Substitutions in a nanobody directed at the Lin1298 protein

The target was the Lin1298 protein, represented by this sequence: MMNLKNIFEKWGYGHLKEEIEDLEDGYEVVINVVDRDTFNLMNDLNESTKFTVYEDCINDTITIAHS

The starting nanobody, numbered sequentially along its chain, was: EVQLVESGGGLVQPGGSLRLSCAASGRSISGSAMAWYRQAPGKGRELVAGITRRGRTNYADSVKGRFTISRDNAKNTLYLQMNSLRPEDTAVYYCVASDGSSYSDGFLPESYVNYWGQGTLVTVSS

A model of the two together, with the target as the first chain:
Amino acid sequence: MMNLKNIFEKWGYGHLKEEIEDLEDGYEVVINVVDRDTFNLMNDLNESTKFTVYEDCINDTITIAHS
Amino acid sequence: EVQLVESGGGLVQPGGSLRLSCAASGRSISGSAMAWYRQAPGKGRELVAGITRRGRTNYADSVKGRFTISRDNAKNTLYLQMNSLRPEDTAVYYCVASDGSSYSDGFLPESYVNYWGQGTLVTVSS
């Protein structure tokens, strides 16, 4: 498994420990879009090829799904 | 399929307390994000309190400090303890759940809700 903790910490999301654990357990995770760093996190996760990350502009969230 | 049945609503005086229960059937709630929504007469639904699959809680500002959401996985039941009730808390209260997703701050958006209970009426009036 790629190191999700490091990717989340890179963009200031290291506090989302439950969400990181849920991703490691195979769940989809929804997080709120807060700023540009949310999209940078999205881009890094999409480049990993293990995740498909997409935005919900209606709810201002991103969804991190397993590929 | 999950079925959610609320109970515990009723008439209570301002300043009083009430405990709502939501019995879930069909699946264990231990792996689900759940929440309480309410709808006052003539108004839209609003999120009152949420609990993540791992147990983190969050509350609407209007109820923070007065309401407590909790979950008993052994009884497959979600609770809402409502203290210091006010007339503006009068509403139909709905238990809701989502299927499979984890939500980052405990507020389950309405568009992500998969299951709705039928609702239980809470009336706060002298």

Every structure and outcome described here was predicted by computation, not measured.

In the first trial, the G100→K substitution in the binder's CDR3 loop enhanced predicted affinity. The starting design could not be placed reliably on the target, whereas K100 lay against target E28, V30 and T63 and formed a salt bridge with E28. A long, positively charged side chain probably supplied an anchor that glycine could not. K100 was carried forward.

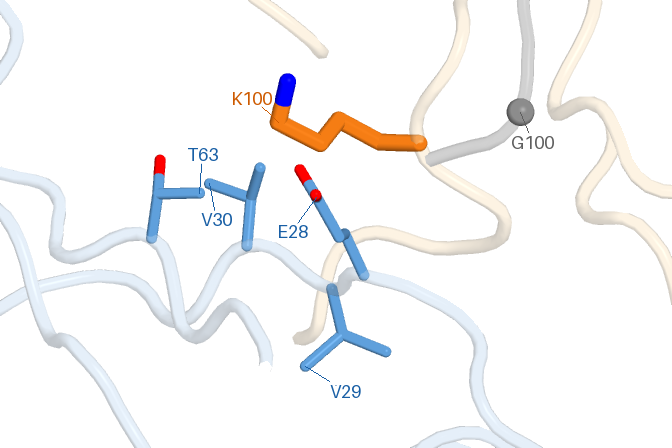
G100→K near target E28, V29, V30 and T63, with the old residue in gray, the new in orange and target residues in blue. The close-ups each come from a single predicted structure, whose polar contacts are dashed; some don't hold up in repeat predictions, and the text doesn't count them.

The second trial made S28→T in CDR1, and the computed verdict was a roughly equivalent binder. Neither serine nor threonine made lasting contact with the target, so the extra methyl group presumably had little to act on. The binder kept S28.

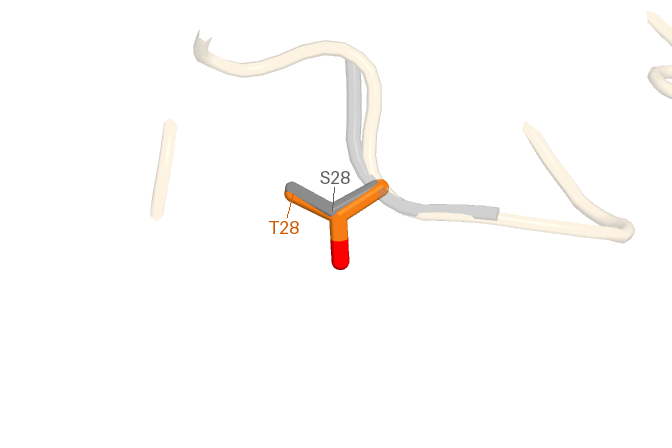
S28→T, with no target residue near enough to draw.

The third trial, F107→E in CDR3, merited a look because it greatly improved predicted binding. Neither residue touched the target consistently, so the effect appeared indirect. Binder S102 gained a hydrogen bond to target E18, the backbone of binder Y103 gained one to target E19, and binder Y112 settled against target T63, although binder R56 no longer rested on target E18. E107 was kept.

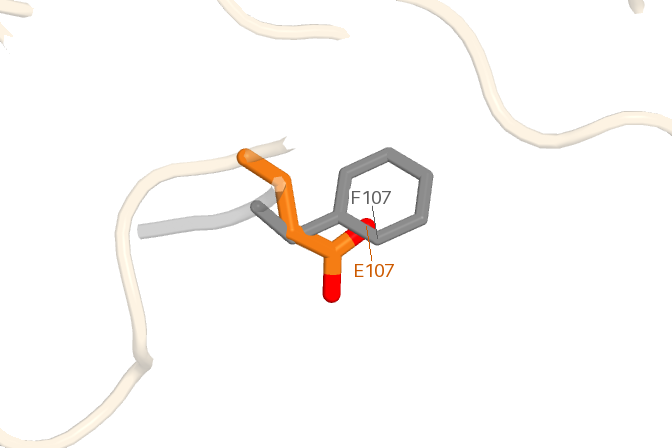
F107→E, with no target residue within drawing range.

When R53→Y was put into CDR2 in the fourth trial, predicted affinity fell sharply. Arginine had formed a salt bridge with target D22 and leaned on target Y27; with tyrosine, no reliable complex emerged. The acidic partner probably needed a positive charge, and R53 stayed.

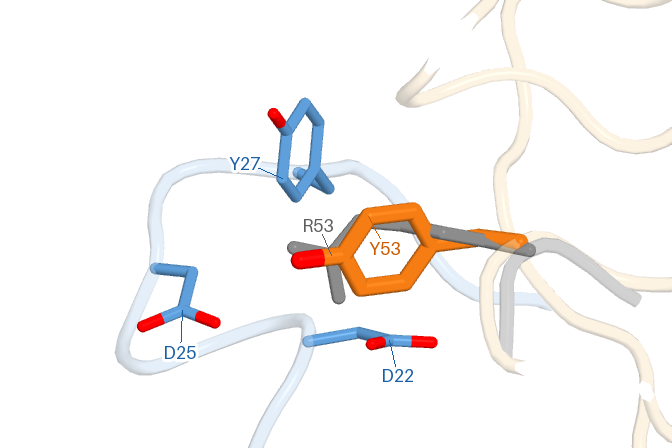
R53→Y beside target D22, D25 and Y27.

In the fifth trial, the P109→Q substitution in CDR3 reduced predicted affinity and was dropped. Proline had rested against target N59, while glutamine only grazed target N32, N59 and T61. Binder Y103 lost its hydrogen bond, and binder Y112 its packing against target D56 and T63, suggesting that the rigid proline had shaped the loop.

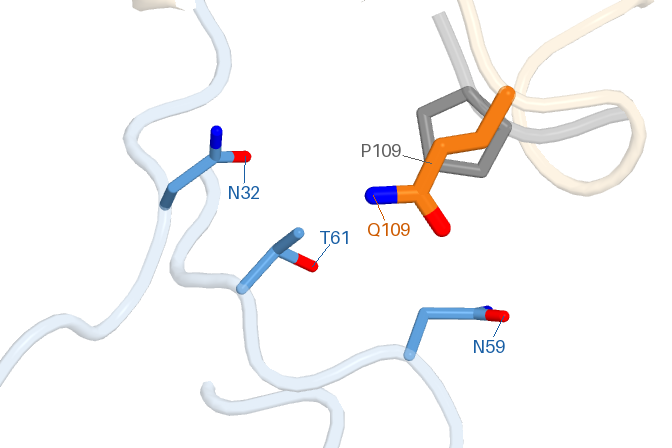
P109→Q near target N32, N59 and T61.

For the sixth trial, S101→R in CDR3, the computed verdict was a severely impaired binder. Serine had hydrogen-bonded to target D22, touched target Y27, and held the backbone of target E28 through both its hydroxyl and its own backbone. The variant had no dependable placement. Arginine was probably too large here despite the nearby acids, and S101 stayed.

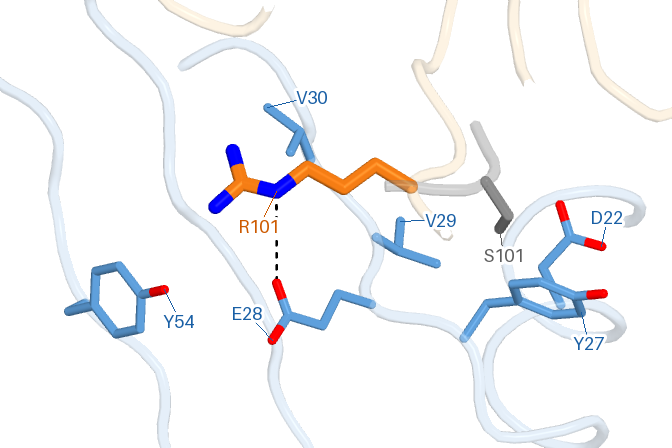
S101→R among target D22, Y27, E28, V29 and V30.

The seventh trial, Y103→N with L108→I in CDR3, deserved attention because it greatly impaired predicted binding. The Y103 backbone had bonded to target E19, whereas N103 lay against target N32. L108 had brushed target V30, and I108 made no lasting contact. Despite some new contacts elsewhere, binder K100 lost its packing against target E28 and T63. Neither substitution could be blamed alone, and both were dropped.

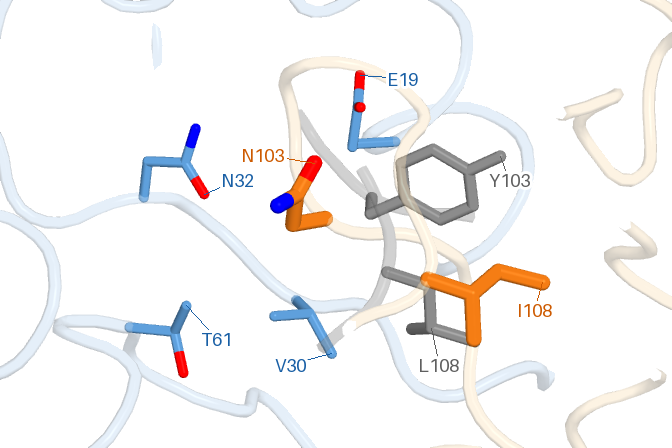
Y103→N and L108→I with target E19, V30, N32 and T61.

When S104→M entered CDR3 in the eighth trial, predicted affinity fell steeply. Serine had nestled against target L16 and I31, paired backbones with target V30, and hydrogen-bonded to both the backbone and side chain of target N32. Methionine, larger and lacking a hydroxyl, probably could not reproduce this fit. It gave no credible complex and was rejected.

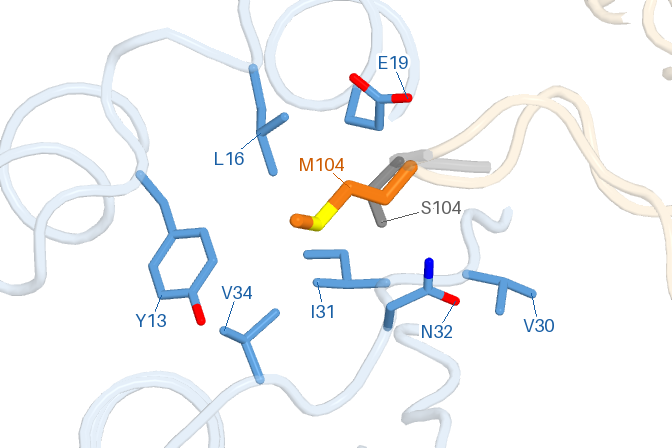
S104→M among target L16, E19, V30, I31 and N32.

In the ninth trial, the D99→T and D105→T substitutions in CDR3 enhanced predicted affinity. Binder position 99 still only skimmed target E28, but position 105 went from grazing target N32 to resting against it. Binder R53 gained a salt bridge to target D25, binder R56 regained its packing against target E18, and binder S102 exchanged a hydrogen bond to target E18 for one to D22. Removing negative charges plausibly eased repulsion from this acidic surface, although the individual contributions were not separated. Both joined the best design so far.

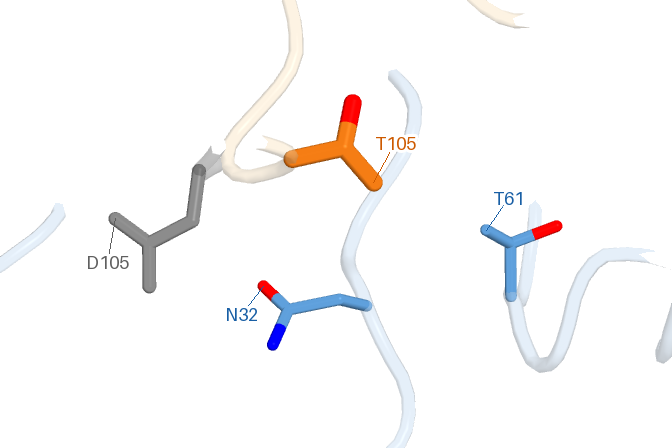
D105→T beside target N32 and T61.

The tenth trial combined Y103→N and S111→N in CDR3, and the computed verdict was a much poorer binder. The Y103 backbone had bonded to target E19, and S111 to target N59, but the variant could not be positioned with confidence and was discarded. Both pairs containing N103 had now fared badly, which cast suspicion on it without isolating it.

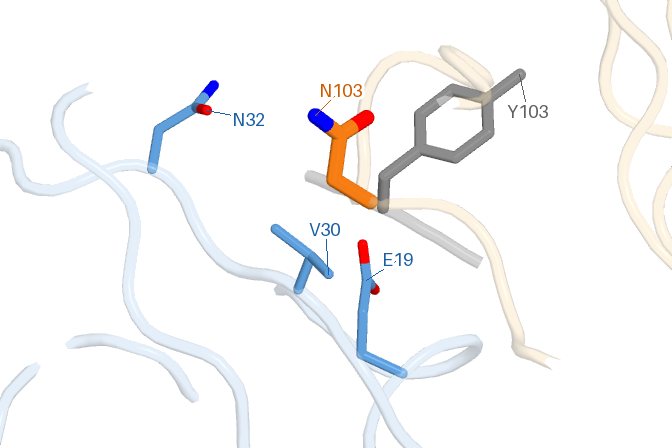
Y103→N near target E19, V30 and N32.

The eleventh trial, R56→N in CDR2 with S104→F in CDR3, was of interest because it severely impaired predicted binding. R56 had formed salt bridges with target E18 and E19, and S104 had bonded to target V30 and N32. The pair removed a charge and a hydroxyl together, left no trustworthy complex, and was not kept.

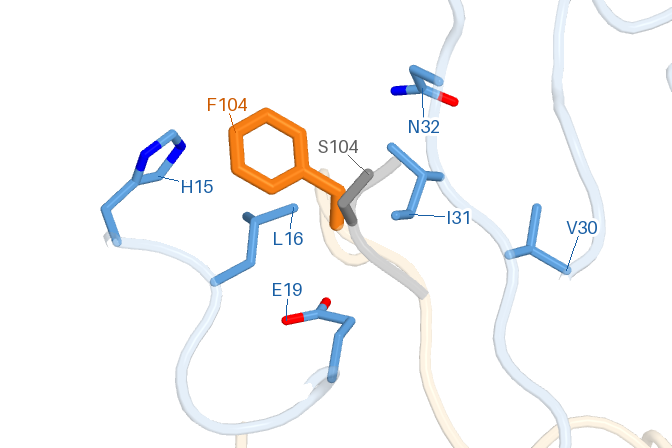
S104→F among target H15, L16, E19, V30, I31 and N32.

When T105→D and P109→D were put into CDR3 in the twelfth trial, predicted affinity fell a long way. The old residues had rested against target N32 and N59, respectively, whereas the variant found no reliable position. Added negative charge, loss of the proline, or both may have been responsible. Neither substitution was retained.

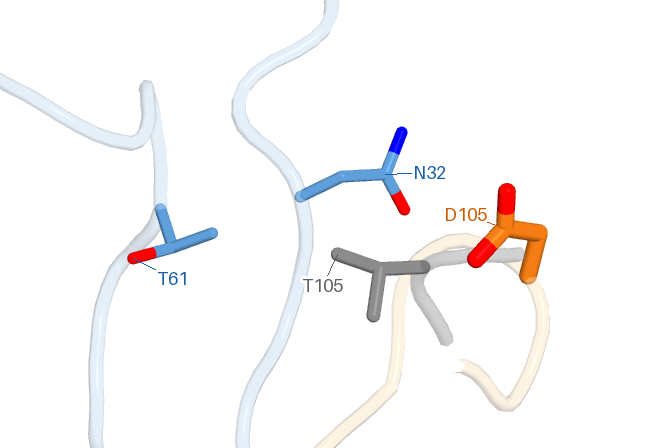
T105→D near target N32 and T61, with the variant laid onto the earlier design's pose.

In the thirteenth trial, the G31→D substitution in CDR1 reduced predicted affinity. Glycine had scarcely reached target Y27, while aspartate lay against it and hydrogen-bonded to it. Binder R53 also bonded to that tyrosine but lost its salt bridge to target D25. The new contacts apparently did not repay the cost of another acid, and G31 stayed.

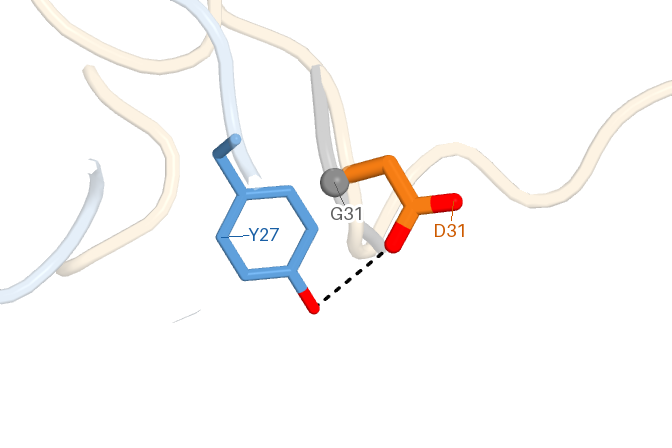
G31→D beside target Y27.

For the fourteenth trial, Y112→L in CDR3, the computed verdict was a greatly impaired binder. Tyrosine had covered target V30, D56 and T63 and hydrogen-bonded to target D56 and T61. Leucine kept only the V30 contact, and binder P109 lost its packing against target N59. Hydrophobicity alone seemed insufficient, and Y112 remained.

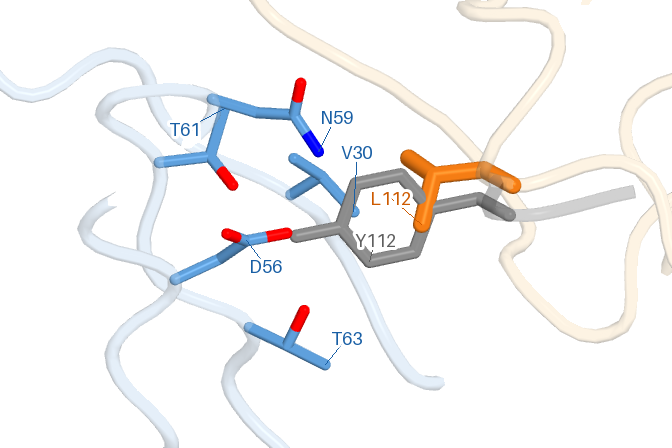
Y112→L with target V30, D56, N59, T61 and T63.

The fifteenth trial, T52→Y in CDR2, was worth examining because it strongly impaired predicted binding. Threonine had hydrogen-bonded to target E18, which tyrosine only brushed. Some packing appeared elsewhere, but binder R54 and R56 no longer lay against that glutamate, and R56 lost its salt bridge to target E19. The bulky ring probably displaced the loop and was rejected.

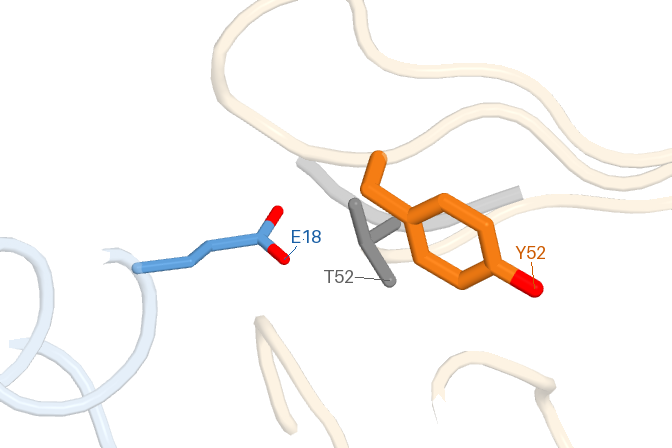
T52→Y beside target E18.

When S104→F was introduced alone in the sixteenth trial, predicted affinity fell sharply. Phenylalanine kept the backbone pairing with target V30 and touched target H15 and E19 as well as L16 and I31, but the hydrogen bonds to target N32 vanished. Binder T105 gained packing while binder P109 and Y112 lost some. As with methionine, bulk seemed a poor exchange for a small hydroxyl, so S104 stayed.

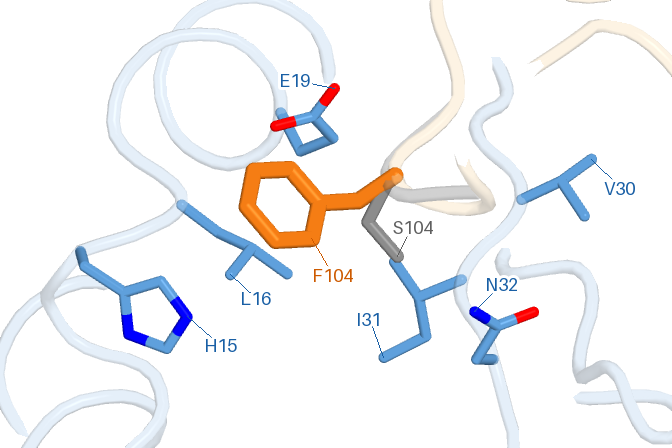
S104→F with target H15, L16, E19, V30, I31 and N32.

In the seventeenth trial, the R53→G substitution reduced predicted affinity and was set aside. Arginine's salt bridges to target D22 and D25 and its contact with target Y27 disappeared, and binder S101 and S102 lost hydrogen bonds. Together with the tyrosine result, this suggested a need for a long, positive side chain.

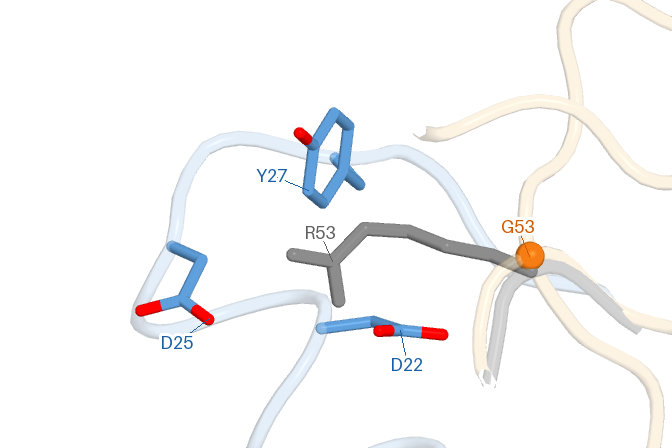
R53→G near target D22, D25 and Y27.

The eighteenth trial made P109→M, and the computed verdict was a far weaker binder. Methionine lay against target N59 as proline had, and binder Y112 shifted its packing from target T63 to T61. These small changes did not explain so large a loss, though loop rigidity may again have mattered. P109 was retained.

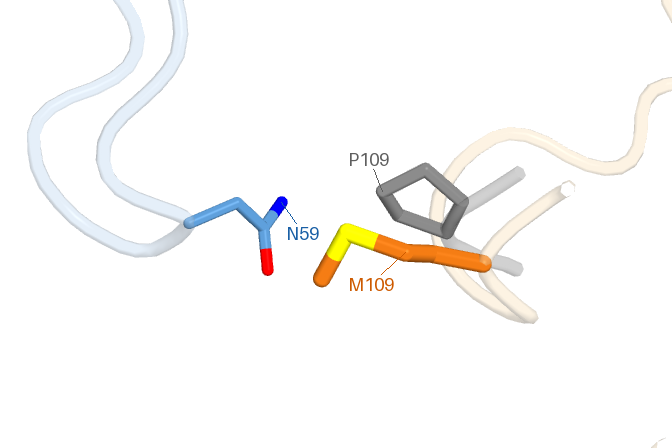
P109→M beside target N59.

The nineteenth trial, Y112→I, merited a look because it severely impaired predicted binding. No convincing complex emerged, and the variant was discarded. Like leucine, isoleucine lacked the ring and hydroxyl that had probably let tyrosine span target V30 and T63 while bonding to target D56 and T61.

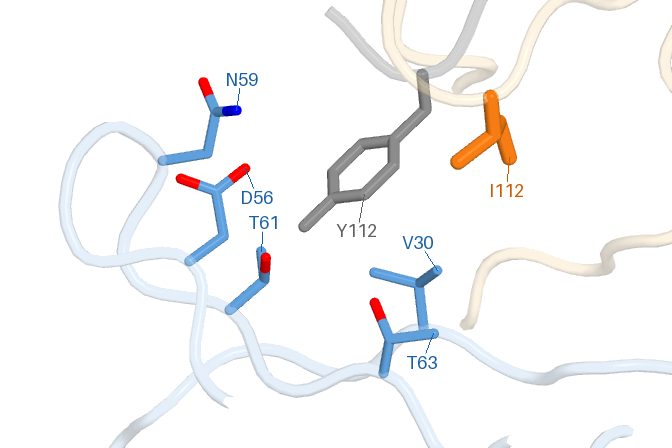
Y112→I among target V30, D56, N59, T61 and T63.

The best design overall carried D99→T, G100→K, D105→T and F107→E. It was predicted to bind far better than the starting design, with moderate confidence in the modelled interface.

Its sequence was: EVQLVESGGGLVQPGGSLRLSCAASGRSISGSAMAWYRQAPGKGRELVAGITRRGRTNYADSVKGRFTISRDNAKNTLYLQMNSLRPEDTAVYYCVASTKSSYSTGELPESYVNYWGQGTLVTVSS

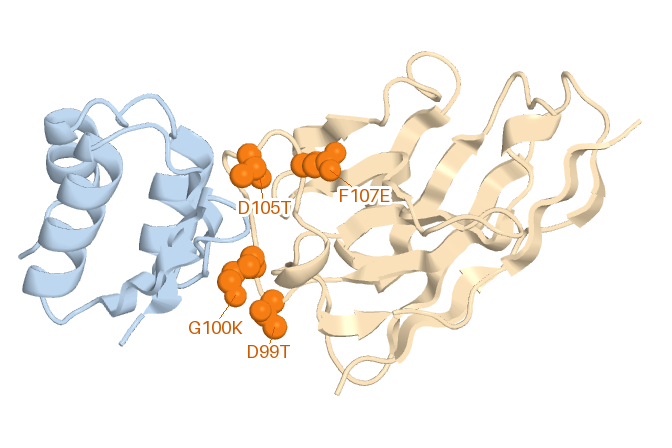
The final complex, with the target pale blue, the binder pale orange and side chains that differ from the start as orange spheres.

The predictions favored positive charge facing the target's acids: binder R53, R54 and R56 along the helical residues E18, E19, E21, D22 and D25 of the target, and binder K100 beside target E28. They favored small hydroxyl side chains at close quarters, with binder T52 bonding to target E18, and binder S101, S102 and S104 pairing backbones with the target strand at E28 and V30. Further along CDR3, they preferred proline at 109 against target N59 and tyrosine at 112 for its ring and hydrogen bonds. Threonines at binder positions 99 and 105 were jointly preferred to aspartates.

The predictions argued against bulk at binder positions 52, 101 and 104, and against replacing binder R53, P109 or Y112. They also disfavored new acids facing the target, while favoring glutamate at binder position 107, which made no lasting contact with it.